The target is an exonuclease domain-containing protein from Euteleostomi, possibly a single domain of a larger chain. The site lies on a helix near its C-terminus, the tail that follows, and neighbouring loop and strand residues. The binder is a 124-residue nanobody. All structures and binding effects described here are inferred by computation, and none has been measured.

Target sequence: MILRILAGKVVVGHAIYNDFKALKYFHPKELTRDTSKIPLLNRRGGFPENVAISLKRLVKELLHKDIQVGKSGHSSVEDARATMELYKVVEAEWEQHLLLNPEQE

Starting nanobody: QVKLEESGGGLVQAGGSLRLSCAASERLYGVTQMAWFRQAPGAEREFVAVIYEKADVAYYADSVKGRFTISRDNAKVTVYLQMNNLKREDTAVYFCAVKASPNPRNLRKKKLYWGQGTQVTVSS

Backbone model:
């Protein structure tokens, strides 16, 4: 069911490895864009490149927006939209990087 | 030996269009991405566009978004670049690149193959 929806698609998410692991699902690394694992996003936000930075912090620094505002909750729709906007900041440069670096994880 | 061959370059007036093609001399295996780059005189090679073989998803440099379209032919390793509304700054040698396996028995090991380039010159 979910495997058919995701098969062959580029999936953009933040810390999405944890969701895939919980679902016991493997998505090809070449088709996965995990914004928690893109060093270029950290660098542009002024964060250490090898540390996972929260979606809220990256969005604040790079998009100048506050998400997850208010009591107690994350909206999955808000988070997904913010993650897509965040990826677009580095999209051209990161896709070039993936093409040129054959030993990418 | 696999060679990539570009065609379709030439001289065109600003505002005009060109369509570039790139074909492999023989079958490549496990193709994942096909791409275009360009290099203007005295500049470093610049990314233009990439398309994923399976996902039919393309990504573009900001400088060409909305004007250029990358596409491919699944039946053979052929990648195209439709260039519309050409500007003088688009003048460059255009190179195709294909990420594929040189060995049909080991599709996990990929190599990036490059073409020789085709000149595109945009005049005012």
């Amino acid at each position: 069911m979910i495997l058919r929806i995701l098969a062959g698609k580029v999936v953009v998410g933040h810390a999405i490895y944890n969701d895939f692991k919980a679902l016991k699902y493997f998505h090809p690394k070449e088709l996965t864009r995990d914004t928690s694992k893109i060093p270029l996003l950290n660098r542009r936000g002024g964060f250490p490149e090898n540390v996972a930075i929260s979606l809220k912090r990256l969005v604040k620094e790079l998009l100048h927006k506050d998400i997850q505002v208010g009591k107690s909750g994350h909206s999955s729709v808000e988070d997904a939209r913010a993650t897509m906007e965040l990826y677009k900041v580095v999209e051209a440069e990161w896709e070039q990087h993936l093409l040129l670096n054959p030993e990418q994880e | 030996q696999v060679k990539l061959e570009e065609s379709g370059g030439g001289l065109v007036q600003a505002g005009g269009s060109l369509r570039l093609s790139c074909a492999a001399s023989e079958r490549l295996y496990g193709v994942t991405q096909m791409a275009w780059f360009r290099q203007a005189p005295g500049a470093e090679r610049e990314f233009v566009a990439v398309i994923y073989e399976k996902a039919d998803v393309a990504y573009y440099a900001d400088s060409v978004k909305g004007r250029f379209t990358i596409s491919r032919d699944n039946a053979k390793v052929t990648v195209y670049l439709q260039m519309n509304n050409l500007k003088r700054e688009d003048t460059a040698v255009y190179f195709c690149a294909v990420k594929a396996s040189p060995n049909p028995r080991n599709l996990r090991k990929k190599k990036l193959y490059w073409g020789q380039g085709t000149q595109v010159t945009v005049s005012s």

Numbering runs sequentially along each chain, without an antibody numbering scheme. Initially, the binder's Gln33, Phe37, Val50, Lys99, Leu112 and Trp114 gather around target Leu99 and Leu100, and its Phe47 rests on target Gln96. Binder Tyr52, Val57, Tyr59 and Lys65 cover a more polar patch comprising target Val10, Arg33, Glu91 and Glu95. Every substitution is in the binder, and each step is compared with the reference, the best design so far.

The first step, V57A/L112V, increases predicted affinity and becomes the reference. Both shortened side chains largely withdraw, position 57 in CDR2 from target Val10 and position 112 in CDR3 from target Leu99 and Leu100. Meanwhile, framework Phe47 gains contact with target Ala92. Removing bulk may let the framework settle against the helix, although neither substitution is isolated.

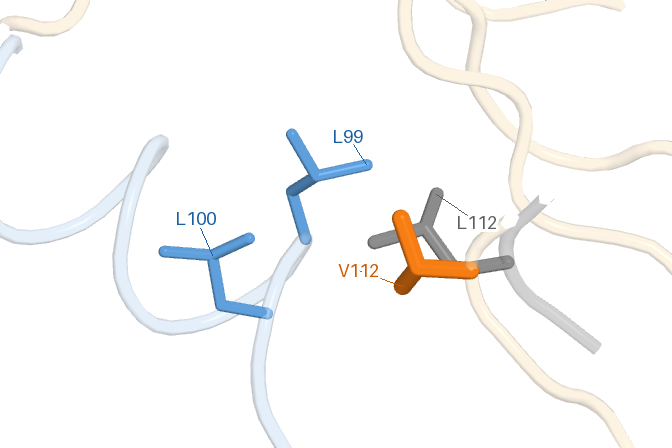
L112V beside target Leu99 and Leu100, with the old side chain in gray, the new in orange and target residues in blue. These views use one predicted model apiece and draw its polar contacts as dashes; the text follows the consensus of the predictions, so the two can differ.

K54N/K99Y ranks far worse and is discarded. Binder Lys54 only grazes target Gly8, but Lys99 in CDR3 hydrogen-bonds to the backbone of target Leu98, Leu99 and Asn101. The variant has no reliable binding geometry, possibly because a rigid ring fits poorly where the helix ends.

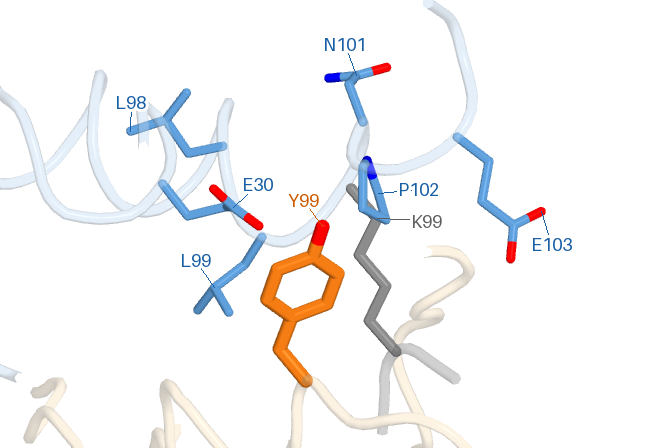
K99Y with target Leu98, Leu99 and Asn101 to Glu103.

With A57V/K99R, predicted affinity decreases, and the reference stands. Valine restores the starting residue near target Val10, while arginine keeps the charge at binder position 99 but has a broader tip. The complex cannot be modelled with confidence, which suggests that positive charge there is not sufficient.

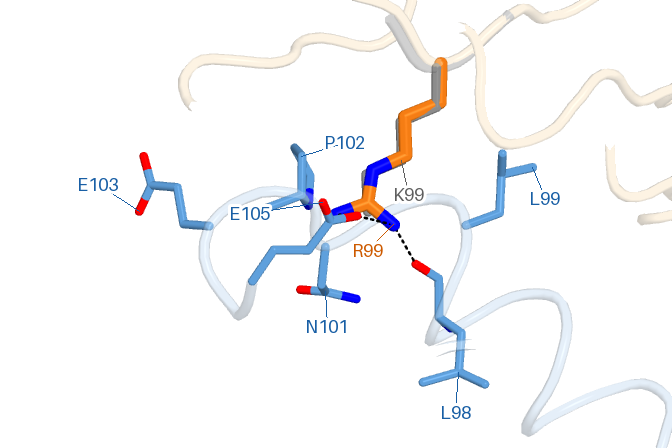
K99R with target Leu98, Leu99, Glu103 and nearby tail residues.

A57T/R108Q/K110F is expected to be a much weaker binder and is dropped. In the reference, CDR3 Lys110 lies against target Glu103, and Arg108 brushes it. Losing two positive charges beside this acidic tail could be costly, as could a polar threonine near target Val10, but the variant's placement is too uncertain to tell.

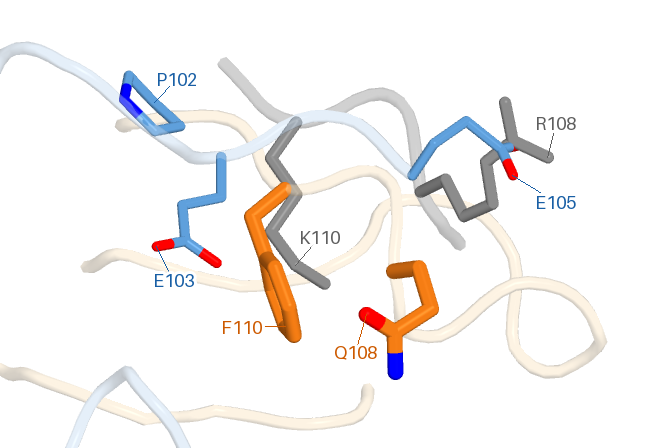
R108Q and K110F with target Pro102, Glu103 and Glu105.

Y52R/Y59H/K99Y comes out far behind in the prediction and is not kept. It replaces binder Tyr52, which hydrogen-bonds to target Arg33 and Glu95, Tyr59, which lies across target Glu91 and Glu95, and again Lys99. With three contact points altered and no dependable model, the loss cannot be assigned to any one.

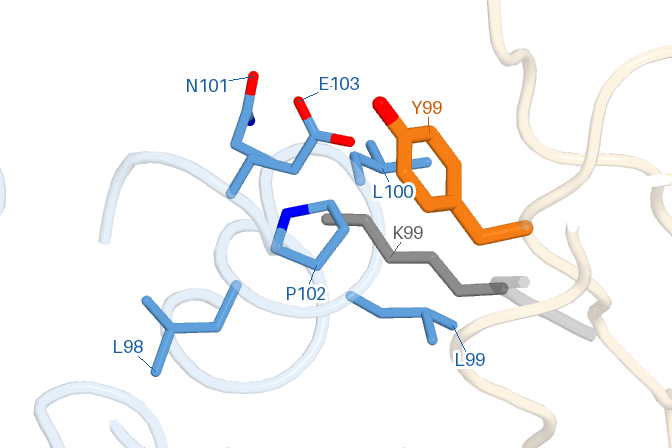
K99Y with target residues Leu98 to Glu103.

For Y52P/A57L the ranking is also far worse, leaving the reference unchanged. Proline gives up the hydrogen bonds to target Arg33 and Glu95 and may distort the CDR2 backbone, while leucine adds branched bulk near target Val10. No well-defined complex emerges to test either explanation.

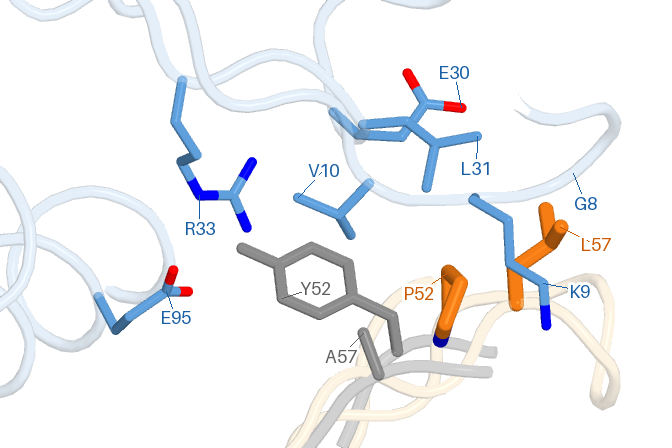
Y52P and A57L with target Val10, Glu30, Arg33 and Glu95.

T32K/A55R is inferior by the score and is set aside. Lys32 in CDR1, replacing a threonine with no stable contact, forms a salt bridge to target Glu103, and Arg55 in CDR2 presses on target Gly8, which alanine only skims. However, the nanobody shifts: its Phe37 leaves target Leu100, Phe47 moves from target Gln96 to Glu95, and Tyr52 trades its bond to target Glu95 for the Glu30 backbone. The peripheral gains apparently do not repay the disturbed core.

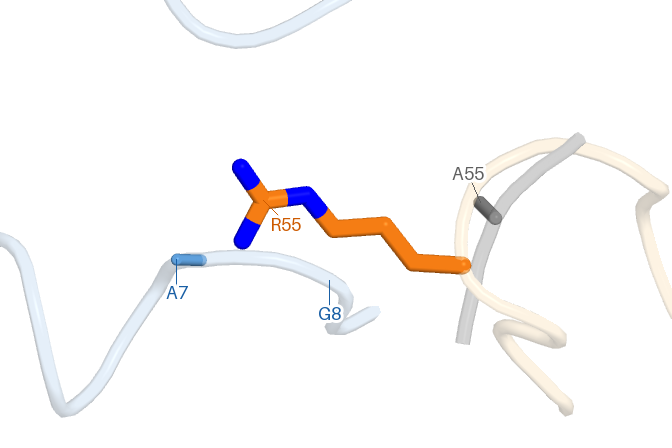
A55R near target Ala7 and Gly8, with the old binder superimposed on the new pose.

Predicted affinity falls sharply with T32N/Y52K, which is rejected. Binder Thr32 has no steady contact to lose, whereas lysine removes the Tyr52 hydrogen bonds and would bring a positive charge near target Arg33. Repulsion is plausible and would also apply to Y52R, but the variant's orientation is unresolved.

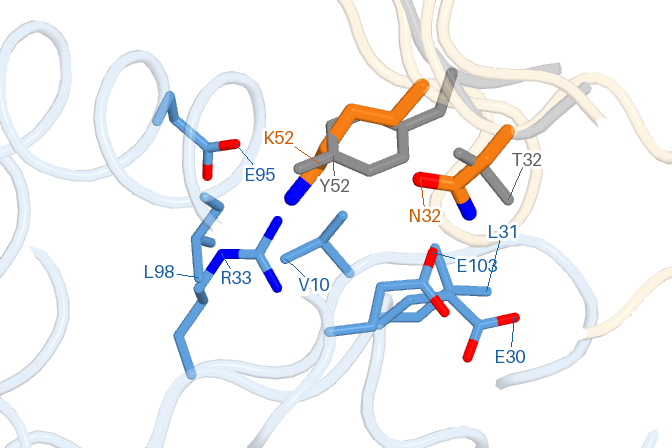
Y52K and T32N with target Glu30, Arg33, Glu95 and Glu103, the variant overlaid on the earlier design's pose.

Q33H/A57V ranks worse and is not retained. Histidine in CDR1 meets target Leu99 just as glutamine does, and Val57 regains its packing on target Val10. These contacts do not explain the decline.

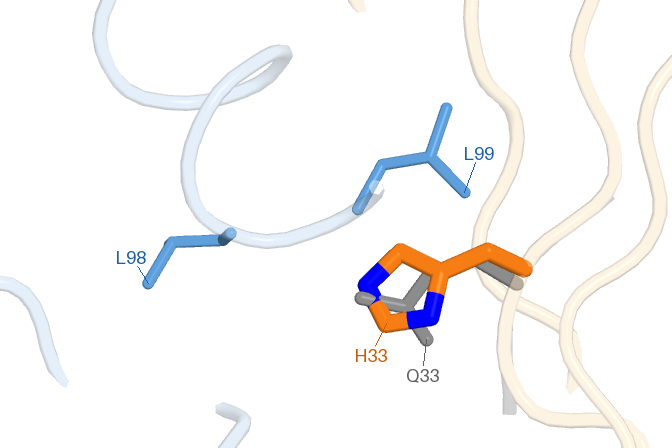
Q33H beside target Leu98 and Leu99.

Q33M/Y52V/P102E is expected to be a stronger binder and becomes the reference. Where glutamine reaches only target Leu99, Met33 spans Glu95, Leu98 and Leu99, as suits a flexible, nonpolar side chain on a leucine-rich helix. Binder Val52 loses the tyrosine's hydrogen bonds and keeps only glancing contacts, so those bonds are dispensable in this combination. Binder Ala55 now rests on target Lys9, and binder position 102 has no stable contact before or after. Methionine is a plausible source of the gain, but is not tested alone.

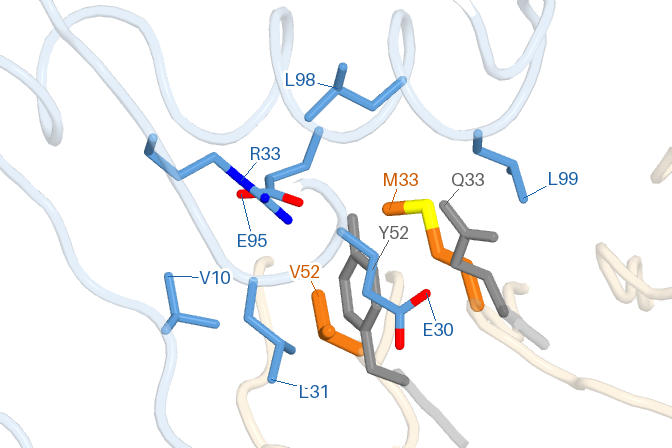
Y52V and Q33M with target Val10, Arg33, Glu95, Leu98 and Leu99.

A57R/K99V/L107P comes out ahead in the prediction and is carried forward. Binder Val99 gives up the lysine's backbone hydrogen bonds and packs against target Leu99 and Pro102. Around it, binder Ala35 reaches target Leu99 and Val112 engages target Leu100 and Pro102, although Met33 loses target Glu95. A compact hydrophobic residue may allow a closer fit than lysine, arginine or tyrosine. Binder Arg57 lies against target Val10, presumably through its aliphatic stem, while position 107 stays out of steady contact.

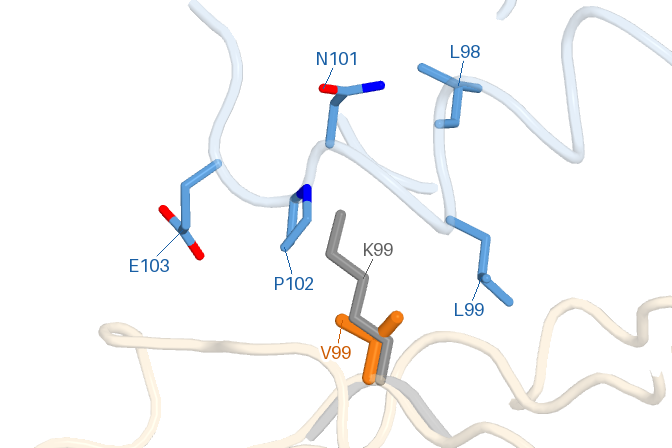
K99V with target Leu98, Leu99 and Asn101 to Glu103.

A55I/Y59I brings a large decrease in predicted affinity and is abandoned. Isoleucine enlarges the small CDR2 residue next to target Lys9 and replaces the flat ring lying over target Glu91 and Glu95. Either could spoil the fit, and no trustworthy model is available to distinguish them.

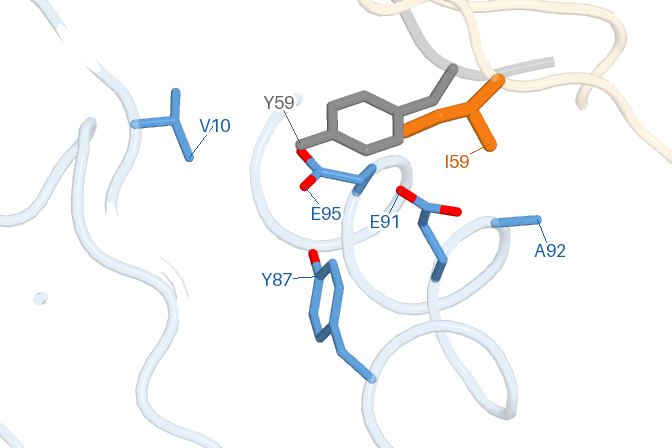
Y59I with target Tyr87, Glu91, Ala92 and Glu95.

E53W/Y59F is superior by the score and takes over as the reference. Phe59 preserves the packing on target Glu91 and Glu95 without a hydroxyl, and binder Met33 recovers its contact with target Glu95. CDR2 position 53 has no lasting contact as either residue. Any contribution from it is presumably indirect, perhaps through loop shape or the removal of negative charge near an acidic surface.

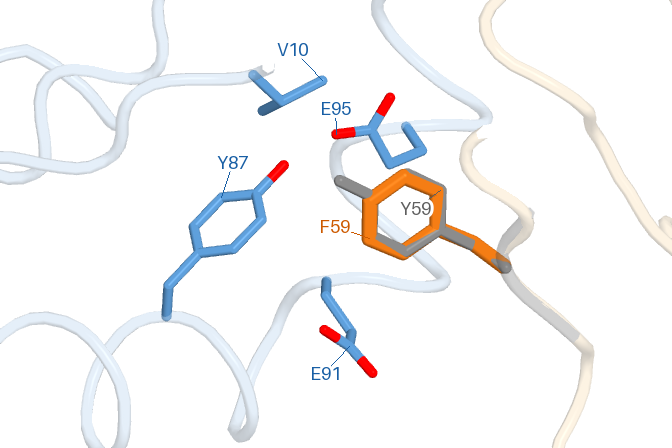
Y59F with target Val10, Tyr87, Glu91 and Glu95.

M33V/V112M ranks far worse, so the reference is retained. Val33 keeps target Leu99 but no longer reaches Glu95 or Leu98, and Met112 exchanges target Pro102 for Leu99. Binder Phe47 and Val50 gain target Leu99, but binder Val99 loses it, Phe37 loses target Gln96 and Phe47 loses target Ala92. The core seems to need reach at position 33 and compactness at 112, in keeping with the first step.

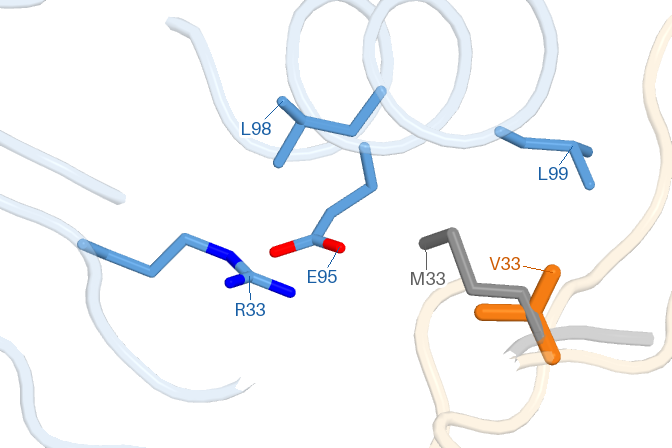
M33V with target Arg33, Glu95, Leu98 and Leu99.

The prediction puts A55S/F59H/K111I far behind, and it is discarded. Serine adds polarity beside target Lys9, histidine offers a smaller, more polar ring to target Glu91 and Glu95, and isoleucine replaces a CDR3 lysine that grazes target Pro102. The docking is uncertain, though this second poor result with His59 hints that a six-membered ring is preferred.

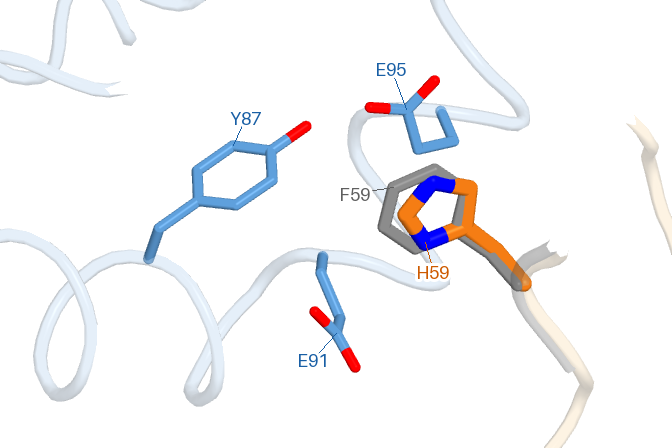
F59H with target Tyr87, Glu91 and Glu95, the variant placed on the earlier design's pose.

F59Y/R108G leaves predicted affinity essentially unchanged and does not displace the reference. Tyrosine covers target Glu91 and Glu95 as phenylalanine does. Binder Arg108 has only marginal contact with target Glu103, Gln104 and Glu105, and glycine still skims the last of these. Unless their effects cancel, neither the hydroxyl nor this arginine matters much.

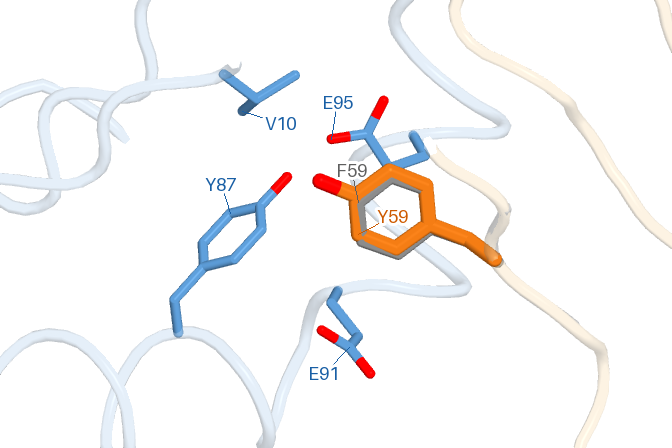
F59Y with target Val10, Tyr87, Glu91 and Glu95.

M33I/F59Y/V99P is expected to bind much more weakly and is not adopted. No credible complex is obtained. Since Tyr59 is tolerated in the preceding step, suspicion falls on the two binder residues touching target Leu99. Isoleucine lacks methionine's reach, and proline may disrupt the backbone at the base of CDR3.

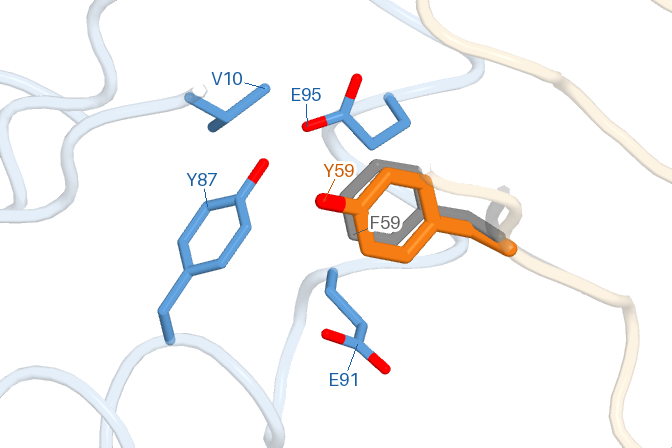
F59Y with target Tyr87, Glu91 and Glu95, the variant superimposed on the earlier design's pose.

M33Y/A55L is greatly inferior by the score and is dropped. Tyrosine puts a rigid ring where methionine follows target Glu95, Leu98 and Leu99, and leucine adds bulk against target Lys9. Crowding at either site is possible, but the variant cannot be positioned reliably.

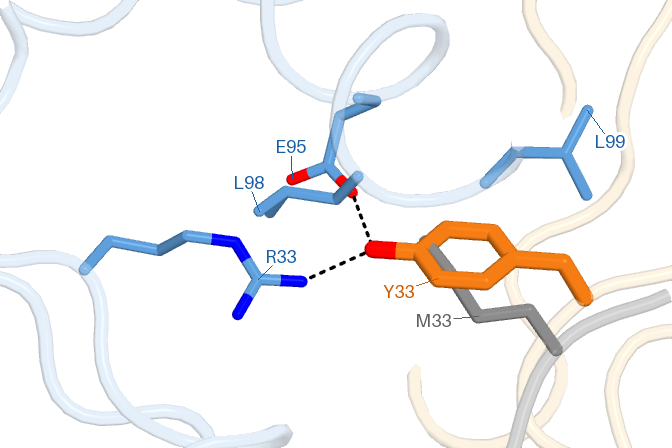
M33Y with target Arg33, Glu95, Leu98 and Leu99.

The best design overall is the one produced by the E53W/Y59F step. It carries Q33M/Y52V/E53W/V57R/Y59F/K99V/P102E/L107P/L112V relative to the start, ranks far better than the start, and has a confidently modelled interface.

Final nanobody: QVKLEESGGGLVQAGGSLRLSCAASERLYGVTMMAWFRQAPGAEREFVAVIVWKADRAFYADSVKGRFTISRDNAKVTVYLQMNNLKREDTAVYFCAVVASENPRNPRKKKVYWGQGTQVTVSS

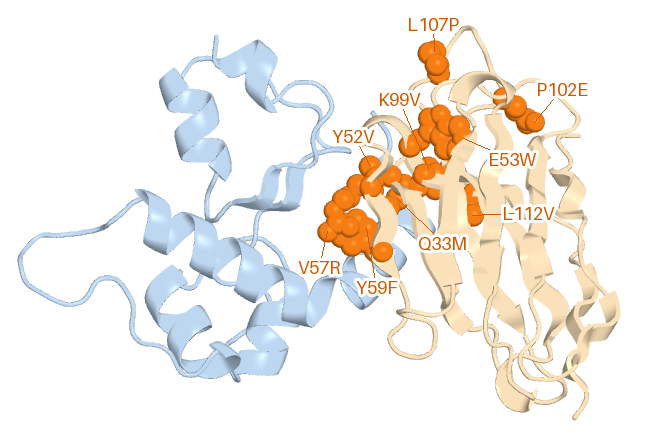
The whole final complex, with the target in pale blue, the binder in pale orange and side chains that differ from the start as orange spheres.

The predictions favor a close hydrophobic fit around target Leu98, Leu99, Leu100 and Pro102. On the binder, this means a long, flexible methionine at 33, compact valines at 99 and 112, and support from Ala35, Phe37, Phe47 and Trp114, with the two phenylalanines also covering target Gln96. Target Glu91 and Glu95 are best met by phenylalanine or tyrosine at binder position 59. At the rim, binder Val52 and Arg57 pack on target Val10, Ala55 sits against target Lys9, and Thr32 and Lys54 meet target Glu30, the lysine through a salt bridge.

The predictions disfavor rings or beta-branched residues at binder position 33, positive charge or proline at 52, replacement of Ala55, histidine or isoleucine at 59, tyrosine, arginine or proline at 99, and longer side chains at 112. Because these substitutions are all tested in combinations, each preference is an inference. Taken together, they favor preserving the packing on the target's leucines over adding polar contacts at the edge.